Editing a minibinder against a DUF7344 domain

The binder covers a largely helical surface of a DUF7344 domain-containing protein from Haladaptatus, where leucines and aromatic side chains lie among charged residues. All structures and outcomes here are computed rather than measured, with changes in binding reflecting how a model rates each variant's interface.

The target's sequence is MPFDTLSENDRDAERWKTSATPDLDTLFTVFSNELRRETLFALQGEDRALSLSDLVGRLEGGTDERIRTSLVHAHLPMLEEARLVTWNRAQESVEMESFPEKYHRLLATVDRTA

The 91-residue binder starts as SEEERKKRAEILDAMQAFLGALAYVLEGIEEEIDEKMKKKFMKQGKKHLGEFASEEDIKELEKKLKKAKTSEEIIEAVAEFFSKIKKRNFN

Structure prediction before any mutation:
């Protein structure tokens, strides 16, 4: 798990040691929705935080207004609570905290048996 | 048909959920693949994919996960399970 220089406030140090791995039920919930998966994929492709507007523009499945509403009211809170993203509300930006590199290999292996 | 497209999307979403969770566990955790984690994956697999799989396929996945000692063995067991779900539901 990544660890950053600690700010030493509230629960940050404990987070990277004890809750660095979301529980499995949380992971299944997060990855069970297409927009949440697409959000993580868009963020994984960037080495930096994306503005909320840029993120919305990369996603499909509705108008930009509908996608933004879904992200703000449902998906980003869920991803943030699972500690998969950092959502800076003041800057209106989102950054991936970590992404499993093995995911693409797993996908390739599963597709090979089709 | 719209019904077949909707079912296929539901199955693909459940498979993607399984893969995402599996990838995270296999990549970001130094934990050995222990029996508790394997049981949790079986519980989630049955919950999300069980209606699309035969009892025989579910038992075979469980058997292979119990034997598996490496990430590669787990990945192959899951890939085989997904292949059977696709053959059962997508043809």
């Amino acid at each position: 798990m990544p660890f950053d220089t600690l700010s030493e406030n509230d629960r940050d140090a404990e987070r990277w040691k004890t809750s660095a791995t979301p529980d499995l039920d949380t992971l299944f919930t997060v990855f069970s929705n297409e927009l949440r998966r697409e959000t993580l994929f868009a963020l994984q492709g960037e080495d930096r935080a994306l503005s909320l507007s840029d993120l919305v523009g990369r996603l499909e499945g509705g108008t930009d207004e509908r996608i933004r509403t879904s992200l703000v009211h449902a998906h980003l809170p869920m991803l943030e609570e699972a500690r998969l993203v950092t959502w800076n509300r003041a800057q209106e930006s989102v950054e991936m905290e970590s992404f499993p590199e093995k995911y693409h290999r797993l996908l390739a292996t599963v597709d090979r048996t089709a | 048909s719209e019904e077949e497209r909707k079912k296929r999307a539901e199955i693909l979403d459940a498979m993607q959920a399984f893969l995402g969770a599996l990838a995270y566990v296999l990549e970001g955790i130094e934990e050995e693949i222990d029996e508790k984690m394997k049981k949790k994956f079986m519980k989630q697999g049955k919950k999300h994919l069980g209606e699309f799989a035969s009892e025989e396929d579910i038992k075979e996945l469980e058997k292979k996960l119990k034997k598996a000692k490496t990430s590669e063995e787990i990945i192959e067991a899951v890939a085989e399970f997904f292949s059977k779900i696709k053959k059962r539901n997508f043809n």

Each trial edits the running best, initially this starting design, and is compared with it. Edited residues always belong to the binder.

What happens with isoleucine in place of Ala21, arginine in place of Leu26 and lysine in place of Gly28? Ala21 rests against target Leu27 and Phe28, Leu26 grazes target Lys102, and Gly28, in a loop, has no lasting contact.

Prediction: The variant comes out far behind, and the model cannot place it reliably. Isoleucine may crowd the nonpolar patch, or arginine may repel target Lys102, but the edits cannot be separated.

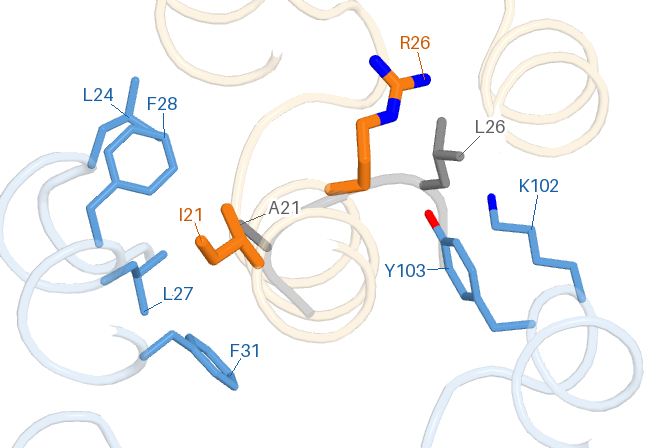
Isoleucine 21 and arginine 26 near target Leu27, Phe28 and Lys102, with old side chains gray, new ones orange and target residues blue. Throughout, dashed lines are the polar contacts of just the one model drawn; the text follows the consensus of the predictions, so the two can differ.

How does glycine in place of Ala21 fare alone, removing the first helix's methyl group that meets target Leu27 and Phe28?

Prediction: It underperforms in silico. Gly21 only brushes target Leu27, Phe28 and Phe31. The methyl probably fills useful space, and glycine also tends to destabilize helices.

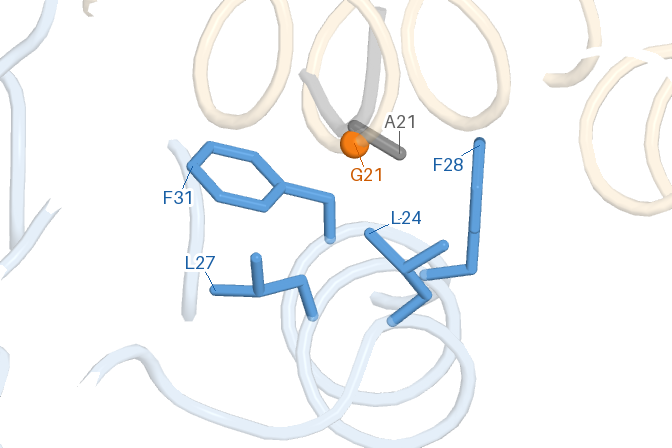
Glycine in place of Ala21, with target Leu27, Phe28 and Phe31.

What about isoleucine in place of Ala17, tryptophan in place of Val25 and tyrosine in place of Glu72? Ala17 touches target Phe31 and Ser32, Val25 skims target Leu24 and Leu27, and Glu72 forms a salt bridge with target Arg105.

Prediction: This is expected to be a weaker binder. Ile17 adds target Phe28 and Trp25 leans on target Leu24, but Tyr72 makes no persistent contact. The lost salt bridge or the added bulk could be responsible.

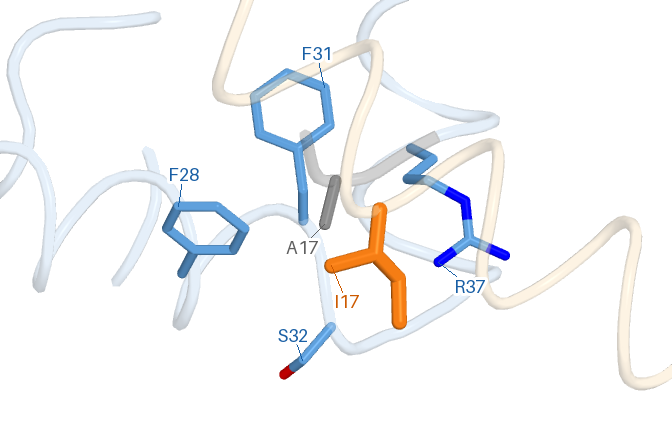
Isoleucine in place of Ala17, with target Phe28, Phe31 and Ser32.

What follows from valine in place of Ala23, which lies against target Pro100 and Tyr103?

Prediction: The design falls far behind in the prediction, with no dependable binding arrangement. The first helix probably passes too close to these rings to accommodate a branched side chain.

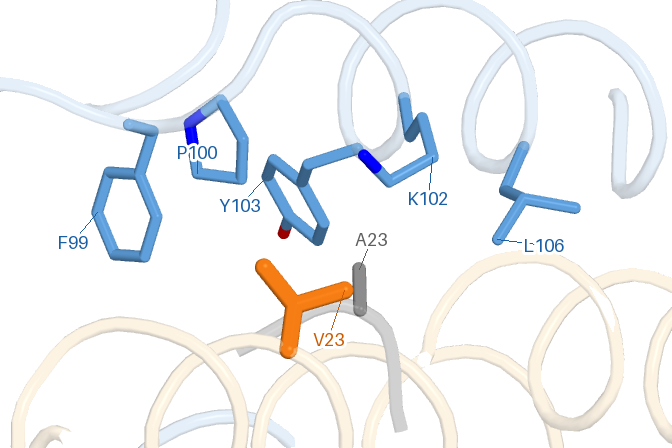
Valine in place of Ala23, with target Pro100 and Tyr103.

How does the binder respond to arginine in place of Leu22 and leucine in place of Ile75? Both original residues touch target Leu106, and Ile75 also meets target Thr109.

Prediction: It underperforms badly in silico, and its placement is uncertain. Arginine is the likelier culprit, bringing charge against a nonpolar side chain, though neither edit is tested alone.

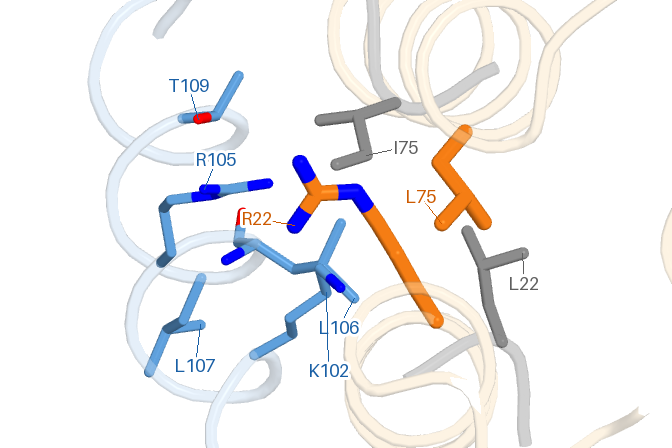
Arginine 22 and leucine 75, overlaid on the earlier pose near target Leu106 and Thr109.

What is the effect of methionine in place of His48, which touches target Phe28, and tyrosine in place of Ile75, which touches target Leu106 and Thr109?

Prediction: The pair comes out behind. Met48 keeps target Phe28, while Tyr75 meets target Lys102 and Leu106. Binder Ala17 and Leu19 lose target Ser32 and Val110, respectively, so the larger ring may disturb the first helix's seating.

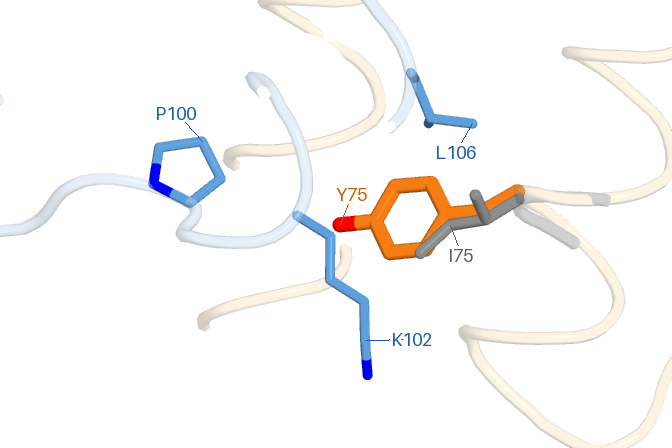
Tyrosine in place of Ile75, with target Lys102 and Leu106 and the old binder overlaid on the new pose.

How does isoleucine in place of Ala17, beside target Phe31 and Ser32, do without accompanying edits?

Prediction: A much weaker binder is expected, and the model finds no convincing placement. This position seems short of room. The contacts do not explain why the same edit does less harm alongside Trp25 and Tyr72.

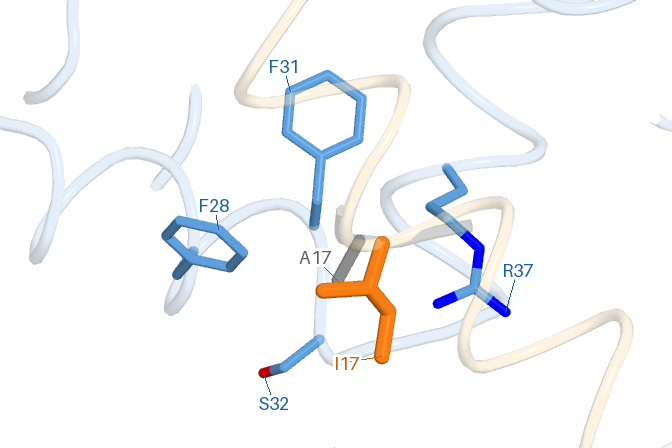
Isoleucine in place of Ala17, near target Phe31, Ser32 and Arg37.

What comes of phenylalanine in place of Tyr24 and lysine in place of Ser83? Tyr24 nestles against target Leu27, Leu84 and Pro100, and Ser83 hydrogen-bonds to the backbone of target Thr113.

Prediction: The variant outperforms in silico and becomes the running best, carrying both edits forward. Phe24 keeps its neighbors and adds target Phe31, while Lys83 only grazes target Thr113. Removing a hydroxyl from a greasy pocket plausibly helps, although the credit cannot be divided.

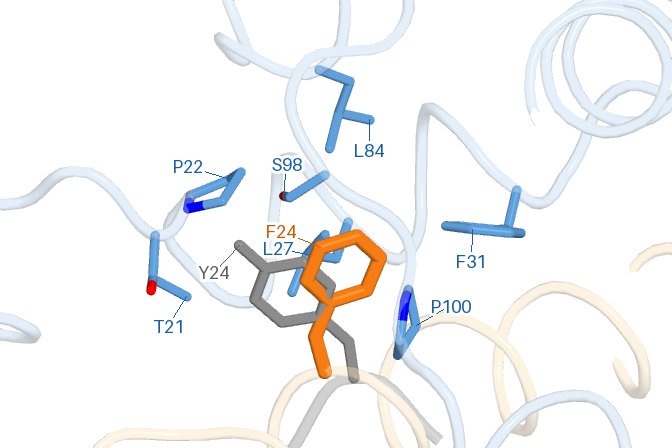
Phenylalanine in place of Tyr24, with target Leu27, Phe31, Leu84 and Pro100.

What happens with glutamate in place of Ile75, the fourth-helix residue that starts out against target Leu106 and Thr109?

Prediction: It comes out ahead and joins the running best. The binder settles somewhat differently, and Glu75 forms a salt bridge with target Lys102 while still touching target Leu106. Its carbon stem likely preserves packing as its tip supplies a complementary charge, which neither leucine nor tyrosine offers.

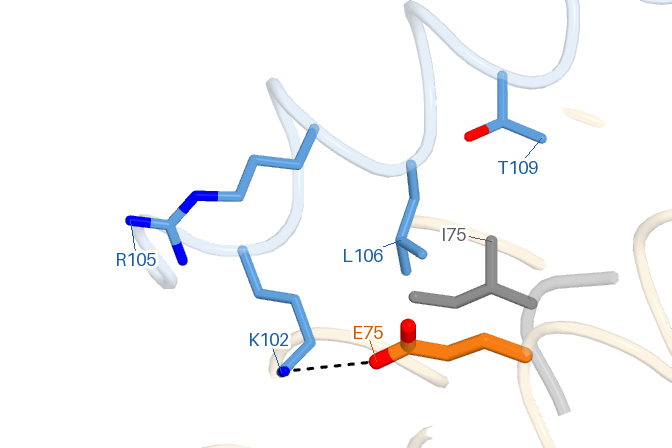
Glutamate in place of Ile75, with target Lys102, Arg105 and Leu106.

What about isoleucine in place of Met15, tyrosine in place of Phe18 and proline in place of Asp34? Met15 skims target Val110, Phe18 lies against target Phe28, and Asp34, in a loop, has no regular partner.

Prediction: This trio is expected to bind more weakly. The edited positions keep much the same contacts, leaving the cause unclear. A hydroxyl beside the nonpolar patch or a stiffened loop might contribute.

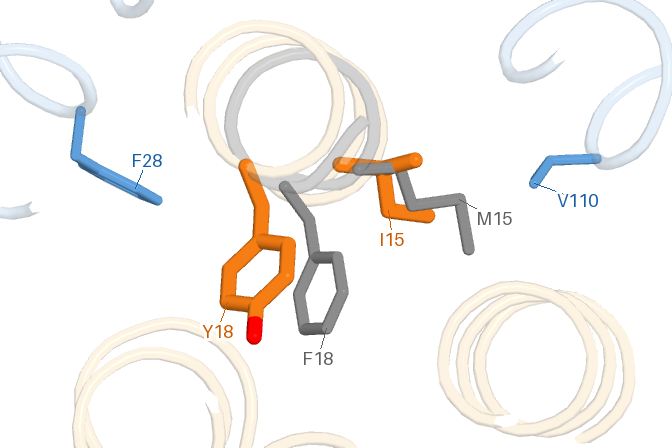
Tyrosine 18 and isoleucine 15, with target Phe28 and Val110.

How do tryptophan in place of Ala17 and aspartate in place of Phe24 fare? Ala17 now touches target Phe28, Phe31 and Ser32, and Phe24's neighbors include target Leu27, Leu84 and Pro100.

Prediction: They leave the design far behind, without a trustworthy modelled complex. Either could suffice: tryptophan is bulkier than the isoleucine already tried at 17, and aspartate puts charge into a nonpolar pocket.

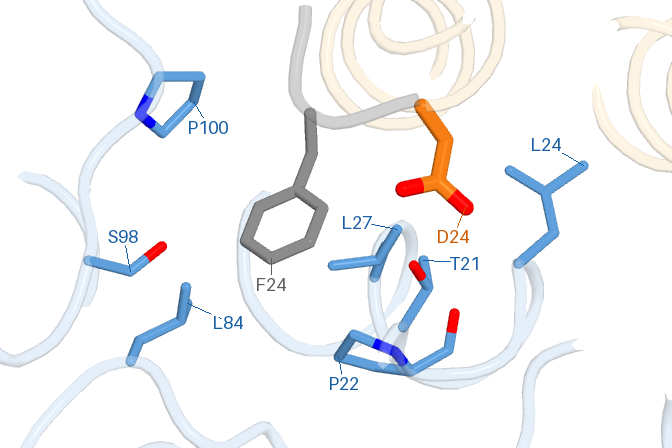
Aspartate in place of Phe24, overlaid on the earlier pose near target Leu27, Leu84 and Pro100.

What is the result of lysine in place of Glu35, a second-helix residue with no consistent target contact?

Prediction: It underperforms in silico. Lys35 also finds no partner, yet the binder repositions and its Leu19 loses target Leu106. Direct contacts offer no explanation, so the charge reversal may act indirectly.

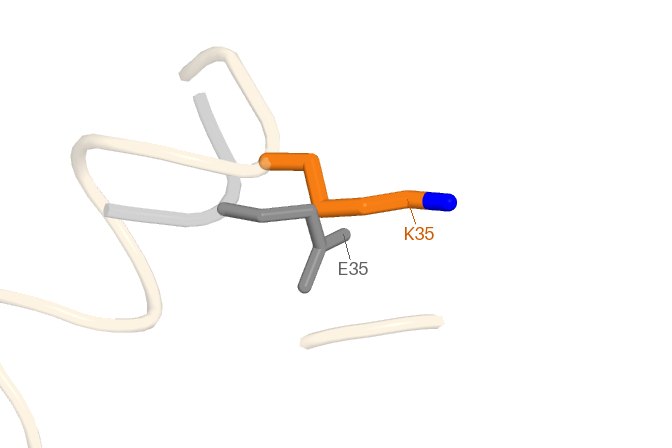
Lysine in place of Glu35, with no target residue close enough to draw.

What does leucine in place of Ala79 do, where the alanine now just brushes target Thr109?

Prediction: The variant trails by a wide margin in the prediction. Leu79 presses on target Thr109, while binder Glu27 loses its packing against target Glu101. The extra bulk may wedge the partners apart, though these modest contact changes hardly account for the drop.

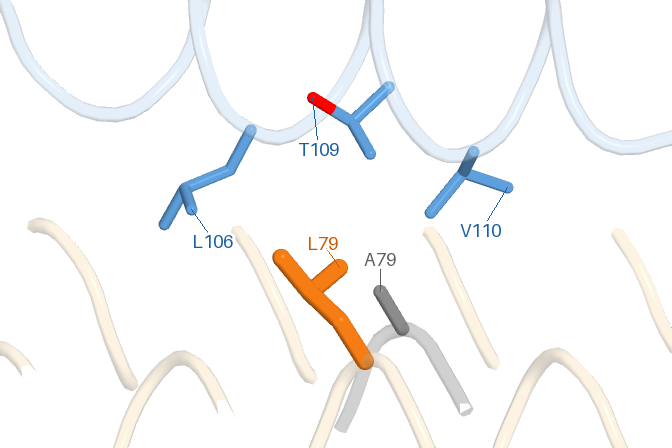
Leucine in place of Ala79, with target Leu106, Thr109 and Val110.

What follows from glutamate in place of Asp13, asparagine in place of Glu27 and methionine in place of Phe41? Asp13 pairs with target Arg37, Glu27 hydrogen-bonds to the backbone of target Glu101 and Lys102, and binder Phe41 covers target Leu24 and Phe28.

Prediction: A far weaker binder is expected. Glu13 keeps the salt bridge but approaches the like-charged target Glu34, Asn27 loses the hydrogen bonds, and Met41 loses target Phe28. Any of these could contribute.

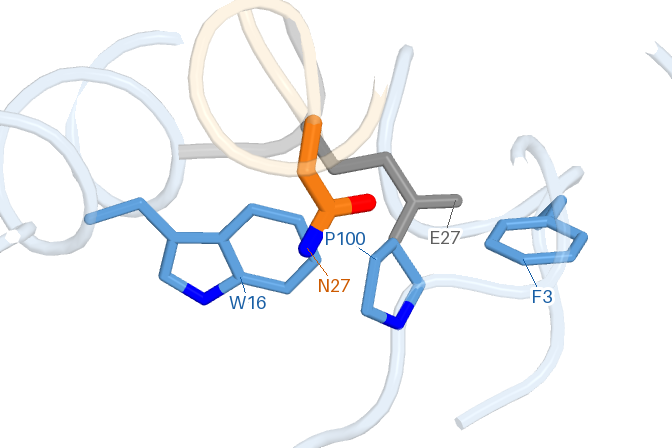
Asparagine in place of Glu27, with target Phe3, Trp16 and Pro100 and the old binder overlaid on the new pose.

How does the design do with methionine in place of Leu12, glutamate in place of Gln16 and glycine in place of Val25? Leu12 has no stable contact, Gln16 meets target Arg37, Tyr103 and Leu107, and Val25 skims target Leu24 and Leu27.

Prediction: It comes out ahead, and all three edits enter the running best. Met12 reaches target Val110. Glu16 gains a salt bridge with target Arg37 and touches target Phe41, despite the like-charged target Glu38 nearby. Gly25 makes only glancing contact, while binder Phe24 adds target Phe31 and Met96. Charge pairing and closer seating may both help, but no edit is isolated.

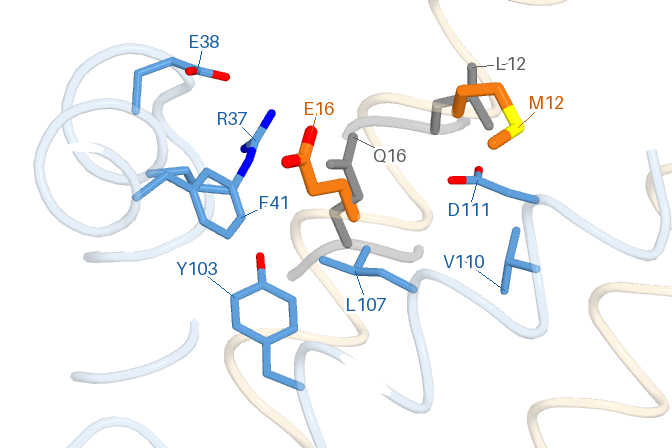
Glutamate 16 and methionine 12, with target Arg37, Glu38, Phe41 and Val110.

What about valine in place of Ile29, which grazes target Lys102, and glutamate in place of Lys36, which has no steady partner?

Prediction: The variant comes out about level in silico, and the running best stands. Contacts at both positions are unchanged, probably because they lie at or beyond the interface's edge.

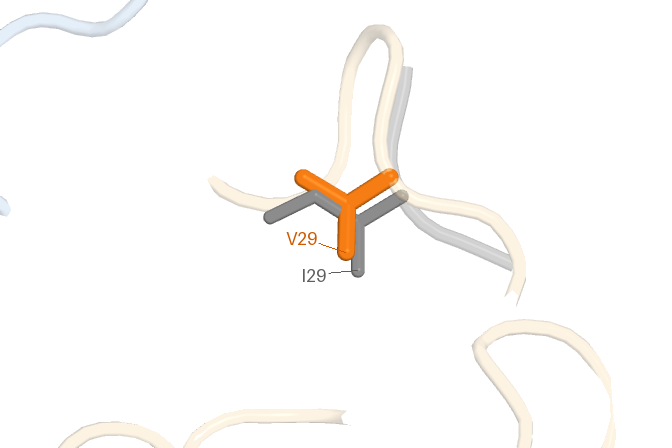
Valine in place of Ile29, with no target residue close enough to draw.

What comes of tyrosine in place of Glu16, tyrosine in place of Gly20 and glutamine in place of binder Phe41? Glu16 pairs with target Arg37, Gly20 lightly touches target Phe31 and Tyr103, and Phe41 covers target Leu24 and Phe28.

Prediction: The design underperforms severely in silico and cannot be placed with confidence. The edits remove a salt bridge, put a ring where space looks scarce and make a nonpolar contact polar, so the blame is uncertain.

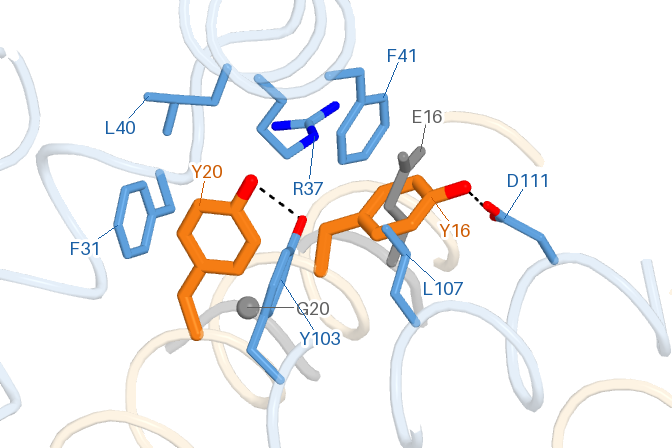
Tyrosines in place of Glu16 and Gly20, with target Phe31, Arg37 and Tyr103.

What happens with histidine in place of Phe24 and isoleucine in place of Leu26? Phe24 sits among target Leu27, Phe31, Leu84, Met96, Phe99, Pro100 and Tyr103, while Leu26 brushes target Lys102.

Prediction: Much weaker binding is expected. Ile26 rests against target Lys102, but His24 retains only target Leu27 and Pro100. The smaller, more polar ring probably fills the pocket poorly, although isoleucine may share the blame.

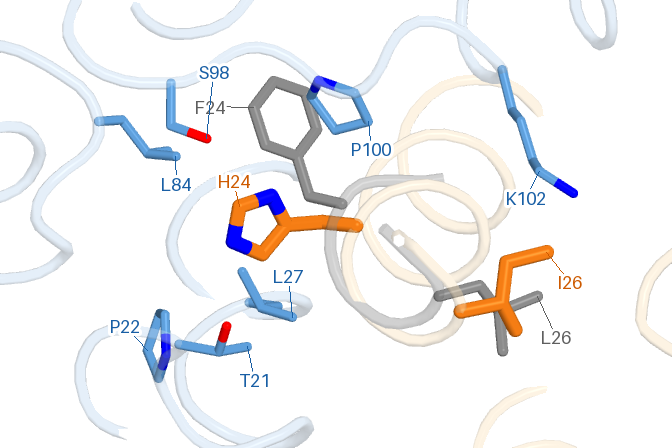
Histidine 24 and isoleucine 26, with target Leu27, Leu84, Pro100 and Lys102.

The overall best design carries Met12, Glu16, Phe24, Gly25, Glu75 and Lys83. It comes out far ahead of the start in the prediction, with a confidently modelled interface.

Its sequence is SEEERKKRAEIMDAMEAFLGALAFGLEGIEEEIDEKMKKKFMKQGKKHLGEFASEEDIKELEKKLKKAKTSEEIEEAVAEFFKKIKKRNFN

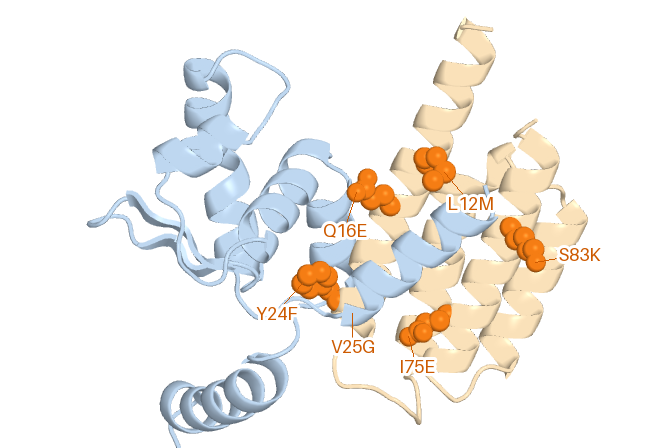
The final complex, with the target pale blue, the binder pale orange and side chains that differ from the start as orange spheres.

For this target, the predictions favor a close-fitting first helix with nonpolar anchors. Binder Phe24 fills the pocket around target Leu27, Phe31, Leu84 and Pro100, binder Phe18 and Phe41 cover target Phe28, and binder Leu19 meets target Leu106, Leu107 and Val110, with binder Met12, Met15 and Phe82 also on that valine. Around this core they favor acidic side chains: binder Asp13 and Glu16 pair with target Arg37, and binder Glu75 with target Lys102 and Arg105.

The predictions also favor alanine at binder positions 17, 21, 23 and 79. Single edits argue against extra bulk at 17, 23 and 79, against glycine at 21 and against lysine at 35. On the less certain evidence of combined edits, they disfavor a large residue at binder position 20, charge or polarity at 22, 24 and 41, and replacing binder Glu27.